Side-chain substitutions in a minibinder against PCu(A)C

The target is the copper chaperone PCu(A)C from Alphaproteobacteria.

Target sequence: MRLIKEISFATALTLASLYSIATSQAQEIHTGSLTIDHPWSRQSPMAANVAAGFMKITNAGTEDDTLVKATASISGNVQLHDMKMENDVMKMFEVEGGIVIPAGQTVELKPRSLHIMFMDVTAQPKEGETFTGTLVFEKAGVVTVDFEVMGPMAGMN

Starting minibinder sequence: ELSVMEALAFIVFQIEEALEDPEALEKAMEVLRENWERFSVDQLEDLLFILLFQLMPNPKSEEERELKEEMKKALESAIKKQKKEEKKKQ

Co-folded model of the target and the binder:
């Protein structure tokens, strides 16, 4: 009896651990008409005081929505940014009014484009860790997400 | 010889080291000059984004600012040249 109980317990723990790891890496959040795919951040060293957040947001609804604000556990000052190349000069700017997610479309927040900027970061998370944030949409409301911290080369293909 | 991804990783690593030792940007620029033709426009623009906005948005010394500006110009030049080369291959 004791040996059978211990084997069953160990097997269940092993299987649960494997499934938990697999599901954690493929985060997908559904809220109203929106789907938020894989919130992630590129690891920054401790000497850097900023970090960036990325994700895909799909609006399957019939009305536009707008990401107006974000928060994160690692930062007390979070901004929504975009960037563009003007005459081969890279410029970054805060997106006033938020990021519109048009009906029926997918908007990607990614390096060199729309992104979330976490300012005044004093404790940088490491590759493989997660940190919690919130996204505030005009229509979908407040959505809690976990950002997966990826390596410093993530998103550079 | 470094692979393309190894050269990119080396450049990123040297930009990270430059937060403590700004002269590391000279090593990053050397590898960039030797390898930029092997990098896509997207890869070069990502290096520029990493330099300007993720790692060194607020340089802490005049030396850091000067070396960051040199690398910024080197990346901008490589991007311009590579855009021309990619258009020729289209």
């Amino acid at each position: 009896m004791r040996l059978i109980k211990e084997i069953s317990f160990a097997t269940a723990l092993t299987l649960a651990s494997l499934y938990s790891i697999a599901t954690s890496q493929a985060q997908e959040i559904h809220t109203g008409s929106l789907t938020i795919d894989h919130p992630w951040s590129r690891q920054s060293p401790m000497a850097a005081n900023v970090a960036a957040g990325f994700m895909k947001i799909t609006n399957a609804g019939t009305e536009d929505d707008t990401l107006v604000k974000a928060t994160a556990s690692i930062s007390g000052n979070v901004q929504l940014h975009d960037m563009k190349m003007e005459n081969d000069v890279m410029k970054m700017f805060e997106v006033e009014g938020g990021i519109v997610i048009p009906a029926g479309q997918t908007v990607e927040l990614k390096p060199r484009s729309l992104h979330i900027m976490f300012m005044d970061v004093t404790a940088q998370p490491k590759e493989g860790e997660t940190f919690t944030g919130t996204l505030v949409f005009e229509k979908a409301g407040v959505v809690t997400v976990d950002f997966e911290v990826m390596g410093p080369m993530a998103g550079m293909n | 010889e470094l692979s393309v991804m190894e050269a990119l990783a080396f450049i990123v690593f040297q930009i990270e080291e430059a937060l403590e030792d700004p002269e590391a940007l000279e090593k990053a620029m050397e590898v960039l000059r030797e390898n930029w033709e092997r990098f896509s426009v997207d890869q070069l623009e990502d290096l520029l984004f990493i330099l300007l906005f993720q790692l060194m948005p607020n340089p802490k010394s005049e030396e850091e600012r000067e070396l960051k500006e040199e690398m910024k110009k080197a990346l901008e030049s490589a991007i311009k040249k590579q855009k021309k080369e990619e258009k020729k291959k289209q």

All structures and outcomes here come from computed predictions, and none reflects a measured affinity.

The first candidate carries P57M in a binder loop, and the modelled interface improves over that of the starting design. Proline rests against target V50, whereas the longer, flexible methionine reaches target A48 and N49. Nearby, binder F49 gains contact with target F54, so the benefit may lie partly in how the neighbouring helix settles. This candidate becomes the template for further substitutions.

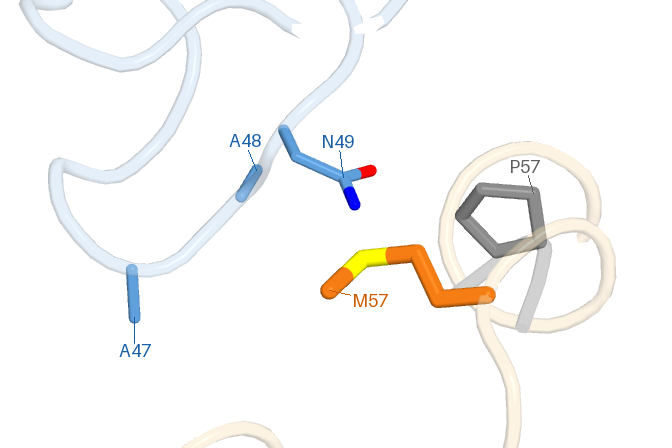
P57M near target A47, A48 and N49, with the old binder laid onto the new pose, the old side chain gray, the new one orange and target residues blue. Only one of the repeated predictions is pictured each time, with dashes for its possible hydrogen bonds; the text goes by what most predictions agree on, which may be fewer bonds.

With E45D, in the binder's third helix, the candidate is far less likely to bind, by the model. Glutamate lies against target M90. Aspartate keeps the charge on a shorter stem, but yields no reliable pose from which to read contacts. The template retains E45.

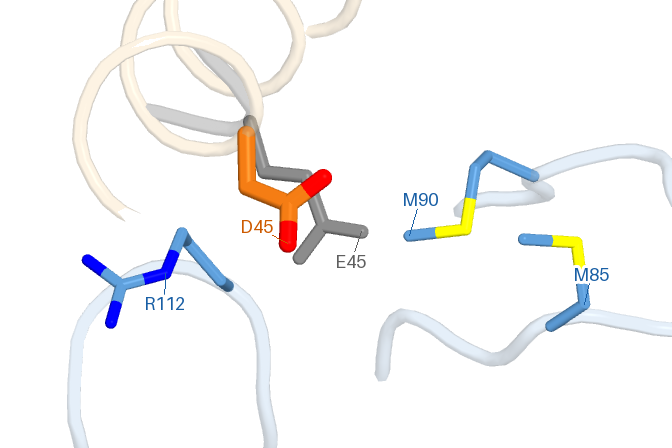
E45D beside target M85, M90 and R112.

F53L, on the same helix, is predicted to bind much better. Phenylalanine spreads across target V50, A51, A52, M92 and M117, while leucine keeps to the methionines. Binder F49 now reaches target A52, and binder E76 meets target V89 and hydrogen-bonds to the backbone of M90. Although salt bridges to target R112 and D88 are lost, the smaller side chain may let the helices seat more comfortably. L53 joins the template.

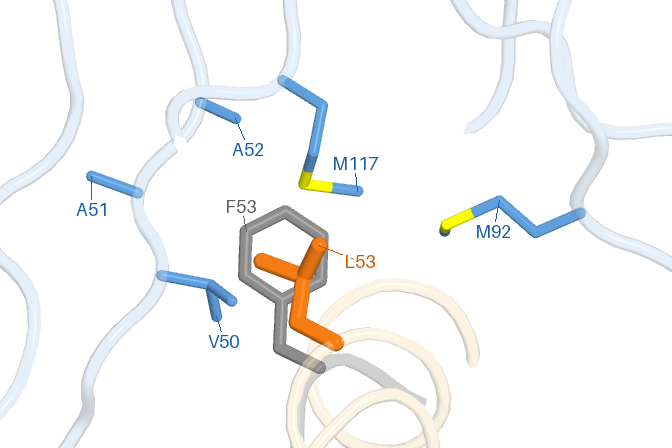
F53L among target V50, A51, A52, M92 and M117.

The modelled interface deteriorates with F49S. This third-helix phenylalanine occupies a largely hydrophobic site formed by target A52, F54, M83, M92, P111, R112 and H115. Small, polar serine touches only M83 and R112, probably leaving much of the site unfilled. F49 stays.

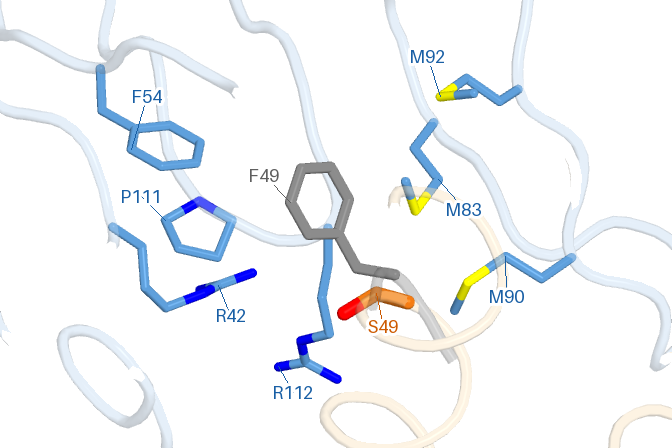
F49S near target F54, M83, M92, P111 and R112.

Q43M, early in the third helix, leaves predicted binding essentially unchanged. Glutamine's hydrogen bond to the backbone of target M156 gives way to methionine packing against target N157. The bond appears replaceable, and the template keeps Q43.

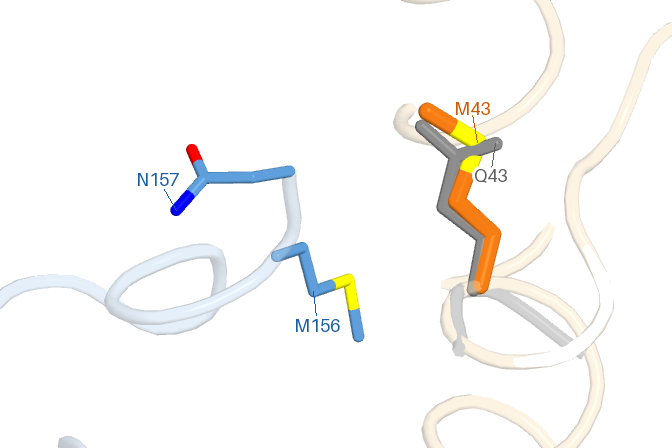
Q43M beside target M156 and N157.

The candidate with L52Q is predicted to bind worse. From the third helix, leucine meets target M83, M90 and M92, but glutamine holds only M92. A polar amide is probably a poor partner for these nonpolar methionines, and the substitution is dropped.

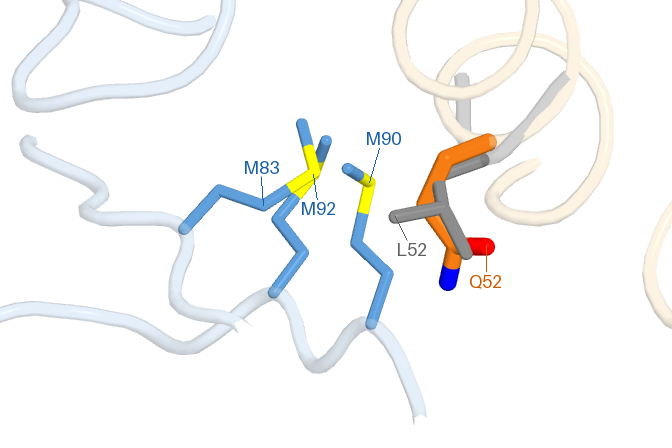
L52Q facing target M83, M90 and M92.

F13Y, in the first helix, makes no appreciable difference to the modelled interface. Phenylalanine only grazes target P152, and tyrosine finds no lasting contact, so the added hydroxyl seems to have little to act on. The template is unchanged.

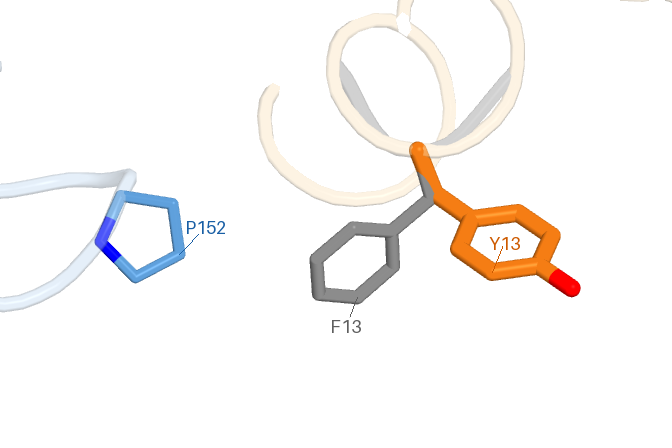
F13Y near target P152.

With K80R in the fourth helix, the candidate is about as likely to bind, by the model. Both side chains are positive and lie against target D88, though only lysine forms a salt bridge. That ion pair apparently contributes little, and K80 remains.

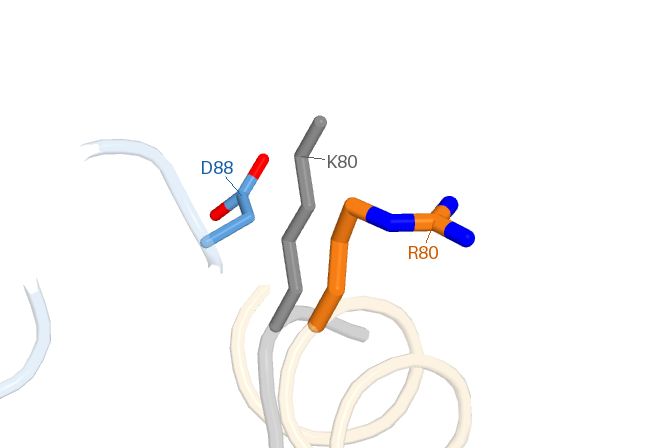
K80R beside target D88.

D46W and L52V enter the third helix together, and the modelled interface deteriorates. Tryptophan gives up aspartate's salt bridge with target R42, spreads over target P111, P152, M153, G155 and M156, and hydrogen-bonds to the backbone of A154. The shorter valine loses target M83 and M90, as glutamine did. Either loss could outweigh the new packing, and neither substitution is kept.

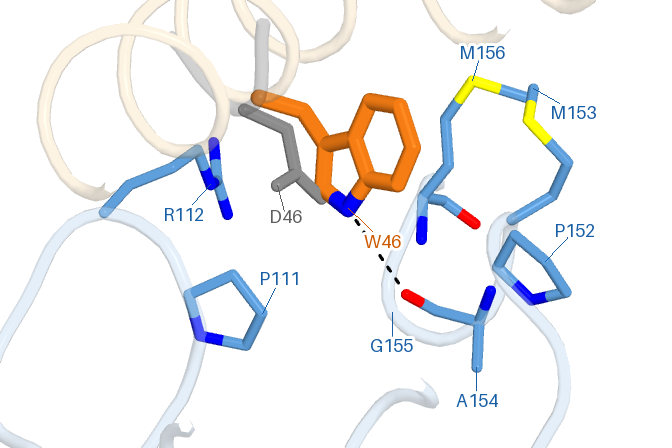
D46W near target P111, R112 and P152 through M156.

E76R, in the fourth helix, is predicted to bind far worse. Glutamate packs against target V89 and hydrogen-bonds to the M90 backbone, whereas arginine scarcely reaches either. A carboxylate can accept a hydrogen bond from a backbone NH and arginine's side chain cannot, which may account for the loss. Binder L52 also parts from target M92. The template keeps E76.

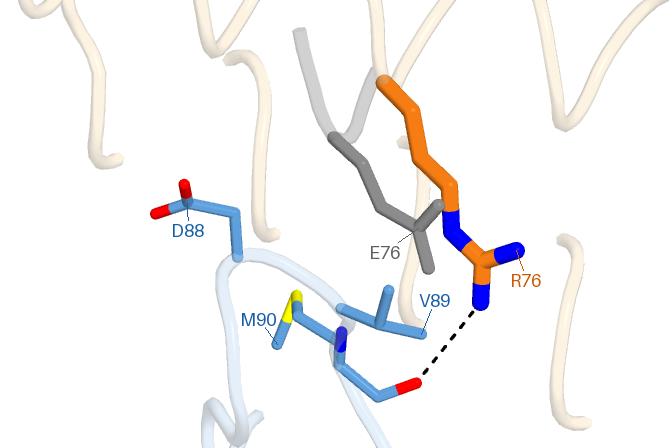
E76R beside target D88, V89 and M90.

F49M makes the candidate much less likely to bind, by the model. Methionine retains target F54, M83, P111 and H115 but loses A52, M92 and R112. Together with the serine result, this suggests that the site needs a broad, rigid ring, although the contacts do not explain why methionine fares worse than serine. F49 is retained.

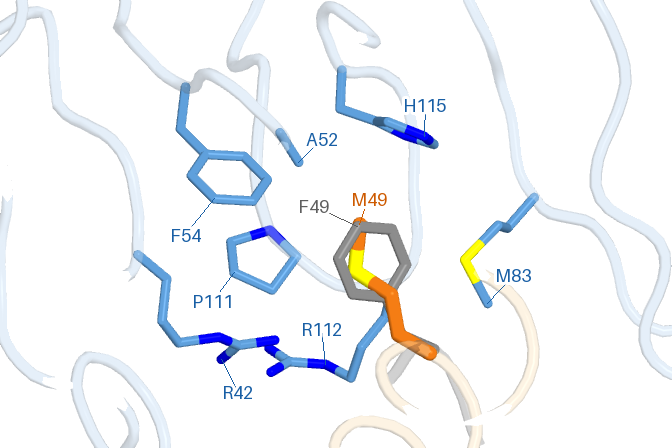
F49M among target A52, F54, M83, P111, R112 and H115.

The next candidate pairs Q43Y with L53F, and the modelled interface deteriorates sharply. Tyrosine trades the hydrogen bond to target M156 for packing on N157. The restored phenylalanine again covers target V50, A51 and A52, while binder F49 loses target A52 and binder D46 exchanges its bridge to target R42 for one to R112. Crowding at position 53 would fit the earlier gain from leucine, but tyrosine may share responsibility. Both are discarded.

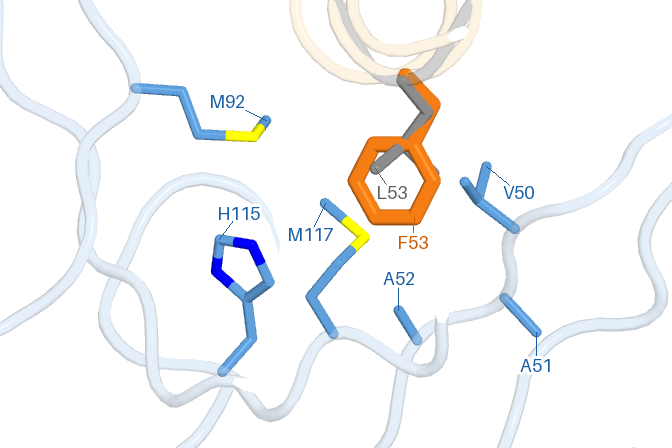
L53F among target V50, A51, A52, M92 and M117.

With L48F in the third helix, the candidate is predicted to bind much worse. Either side chain rests on target M90, but with the ring present, binder L52 loses target M90 and binder E76 loses target V89. The extra bulk may push neighbouring contacts apart. L48 stays.

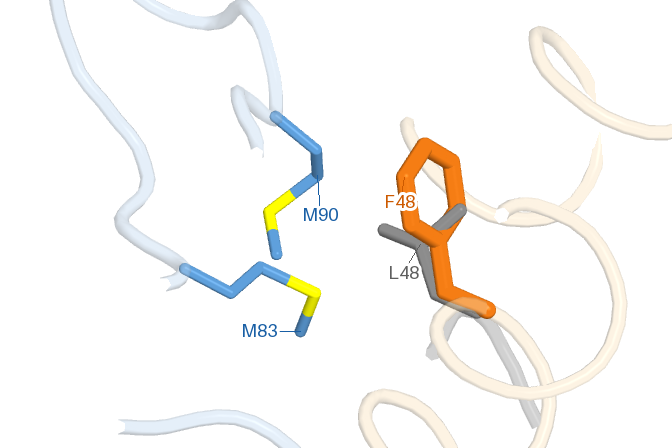
L48F beside target M83 and M90.

E16H in the first helix comes with I50E in the third, and the modelled interface improves. Histidine packs on target P45, as glutamate did. Isoleucine at position 50 only brushes target R42 and M156, whereas glutamate forms a salt bridge with R42. Binder D46 also gains a bridge to target R112, though binder L53 and M57 give up target M92 and A48, respectively. Better charge pairing is a plausible cause, but the substitutions are not tested separately. Both enter the template.

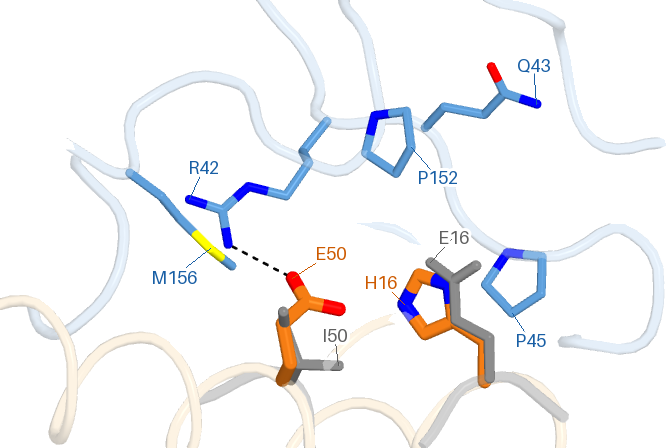
E16H and I50E near target R42, Q43, P45, P152 and M156.

On this new template, F13Y leaves the likelihood of binding much the same, by the model. Neither ring keeps steady contact with the target, consistent with a position outside the interface. F13 remains.

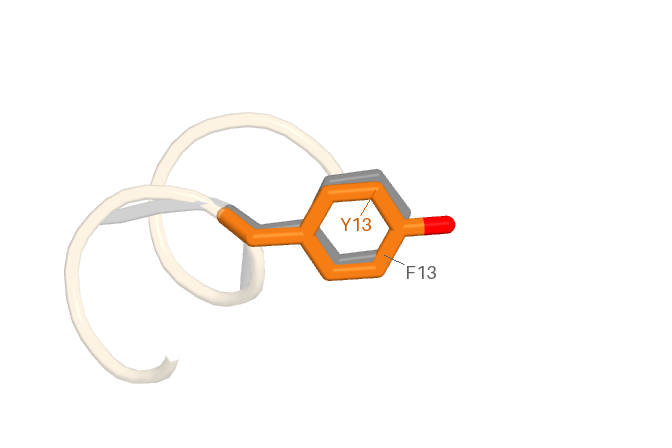
F13Y, with no target residue close enough to be drawn.

The candidate bearing E76F is predicted to bind worse. Phenylalanine covers target M85, D88, V89 and M90 but, like arginine, lacks the hydrogen bond to the M90 backbone. Binder E45 and L52 also lose touch with target M90. Wider packing apparently cannot replace the polar anchor, so E76 is kept.

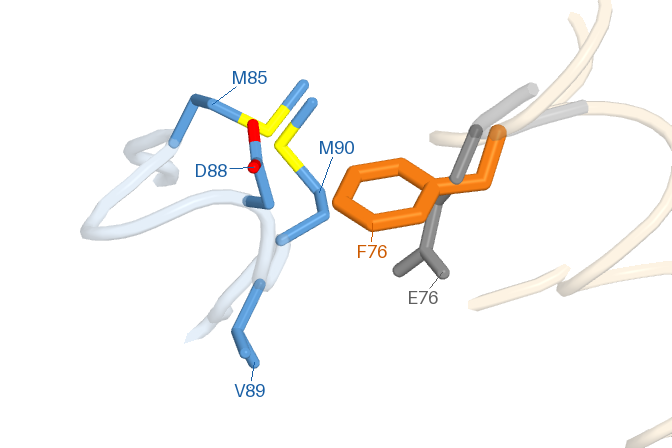
E76F against target M85, D88, V89 and M90.

The modelled interface holds level with E17M. Neither glutamate nor methionine at this first-helix position engages the target consistently, which probably explains why removing the charge matters so little. The template stands.

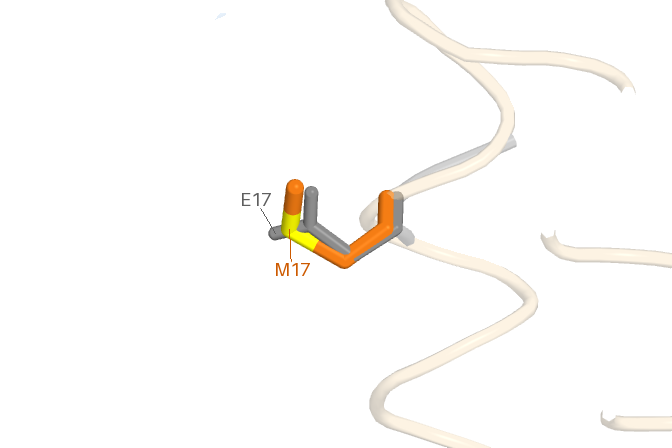
E17M, with no target residue close enough to be drawn.

Combining F13Y with E45M gives a candidate far less likely to bind, by the model. Tyrosine again makes no steady contact and was neutral alone on this template, which points to E45M. Methionine touches target M90 and R112 just as glutamate does, but binder D42 loses target R112, binder D46 loses its bridge to target R42, and binder Q43 loses its hydrogen bond to target N157. Since aspartate also fared poorly, position 45 seems to need both charge and reach. Neither substitution is adopted.

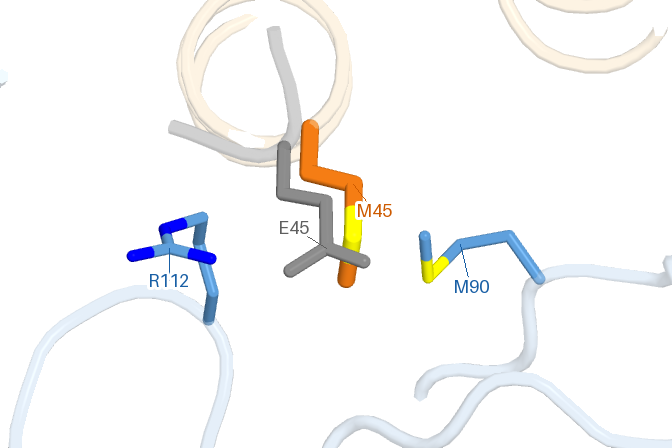
E45M beside target M90 and R112.

The best design overall carries P57M, F53L, E16H and I50E. It is predicted to bind far better than the starting design, and its interface is modelled with confidence.

Final minibinder sequence: ELSVMEALAFIVFQIHEALEDPEALEKAMEVLRENWERFSVDQLEDLLFELLLQLMMNPKSEEERELKEEMKKALESAIKKQKKEEKKKQ

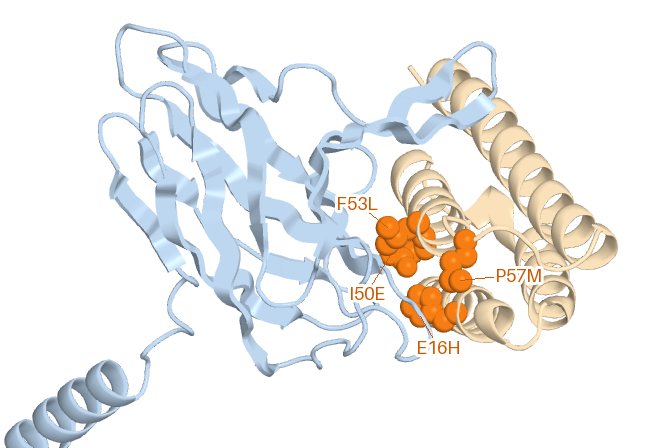
The whole final complex, with the target pale blue, the binder pale orange and the side chains that differ from the start as orange spheres.

The predictions favor a closely fitted hydrophobic centre on the binder's third helix. They call for phenylalanine at 49, against target F54, M83 and H115, and for leucines at 48, 52 and 53, along the methionine-rich strands bearing target M83, M90, M92 and M117. Aromatic bulk at 48 or 53, a smaller or more flexible residue at 49, and a polar one at 52 are best avoided. In the following loop, methionine is favored over proline at 57, although it holds no steady target contact in the final model.

Around this centre, the predictions favor acidic binder residues: D42, D46 and E50 pairing with target R42 and R112, glutamate specifically at 45, and E76 bonding to the backbone of target M90. The support for E50, as for H16 on target P45, comes only from their joint substitution. Binder positions 13, 17, 43 and 80 tolerate the single substitutions tried. Across these models, broader contact is no guarantee of improvement, and the favored side chains are those that fit while leaving their neighbours' interactions largely intact.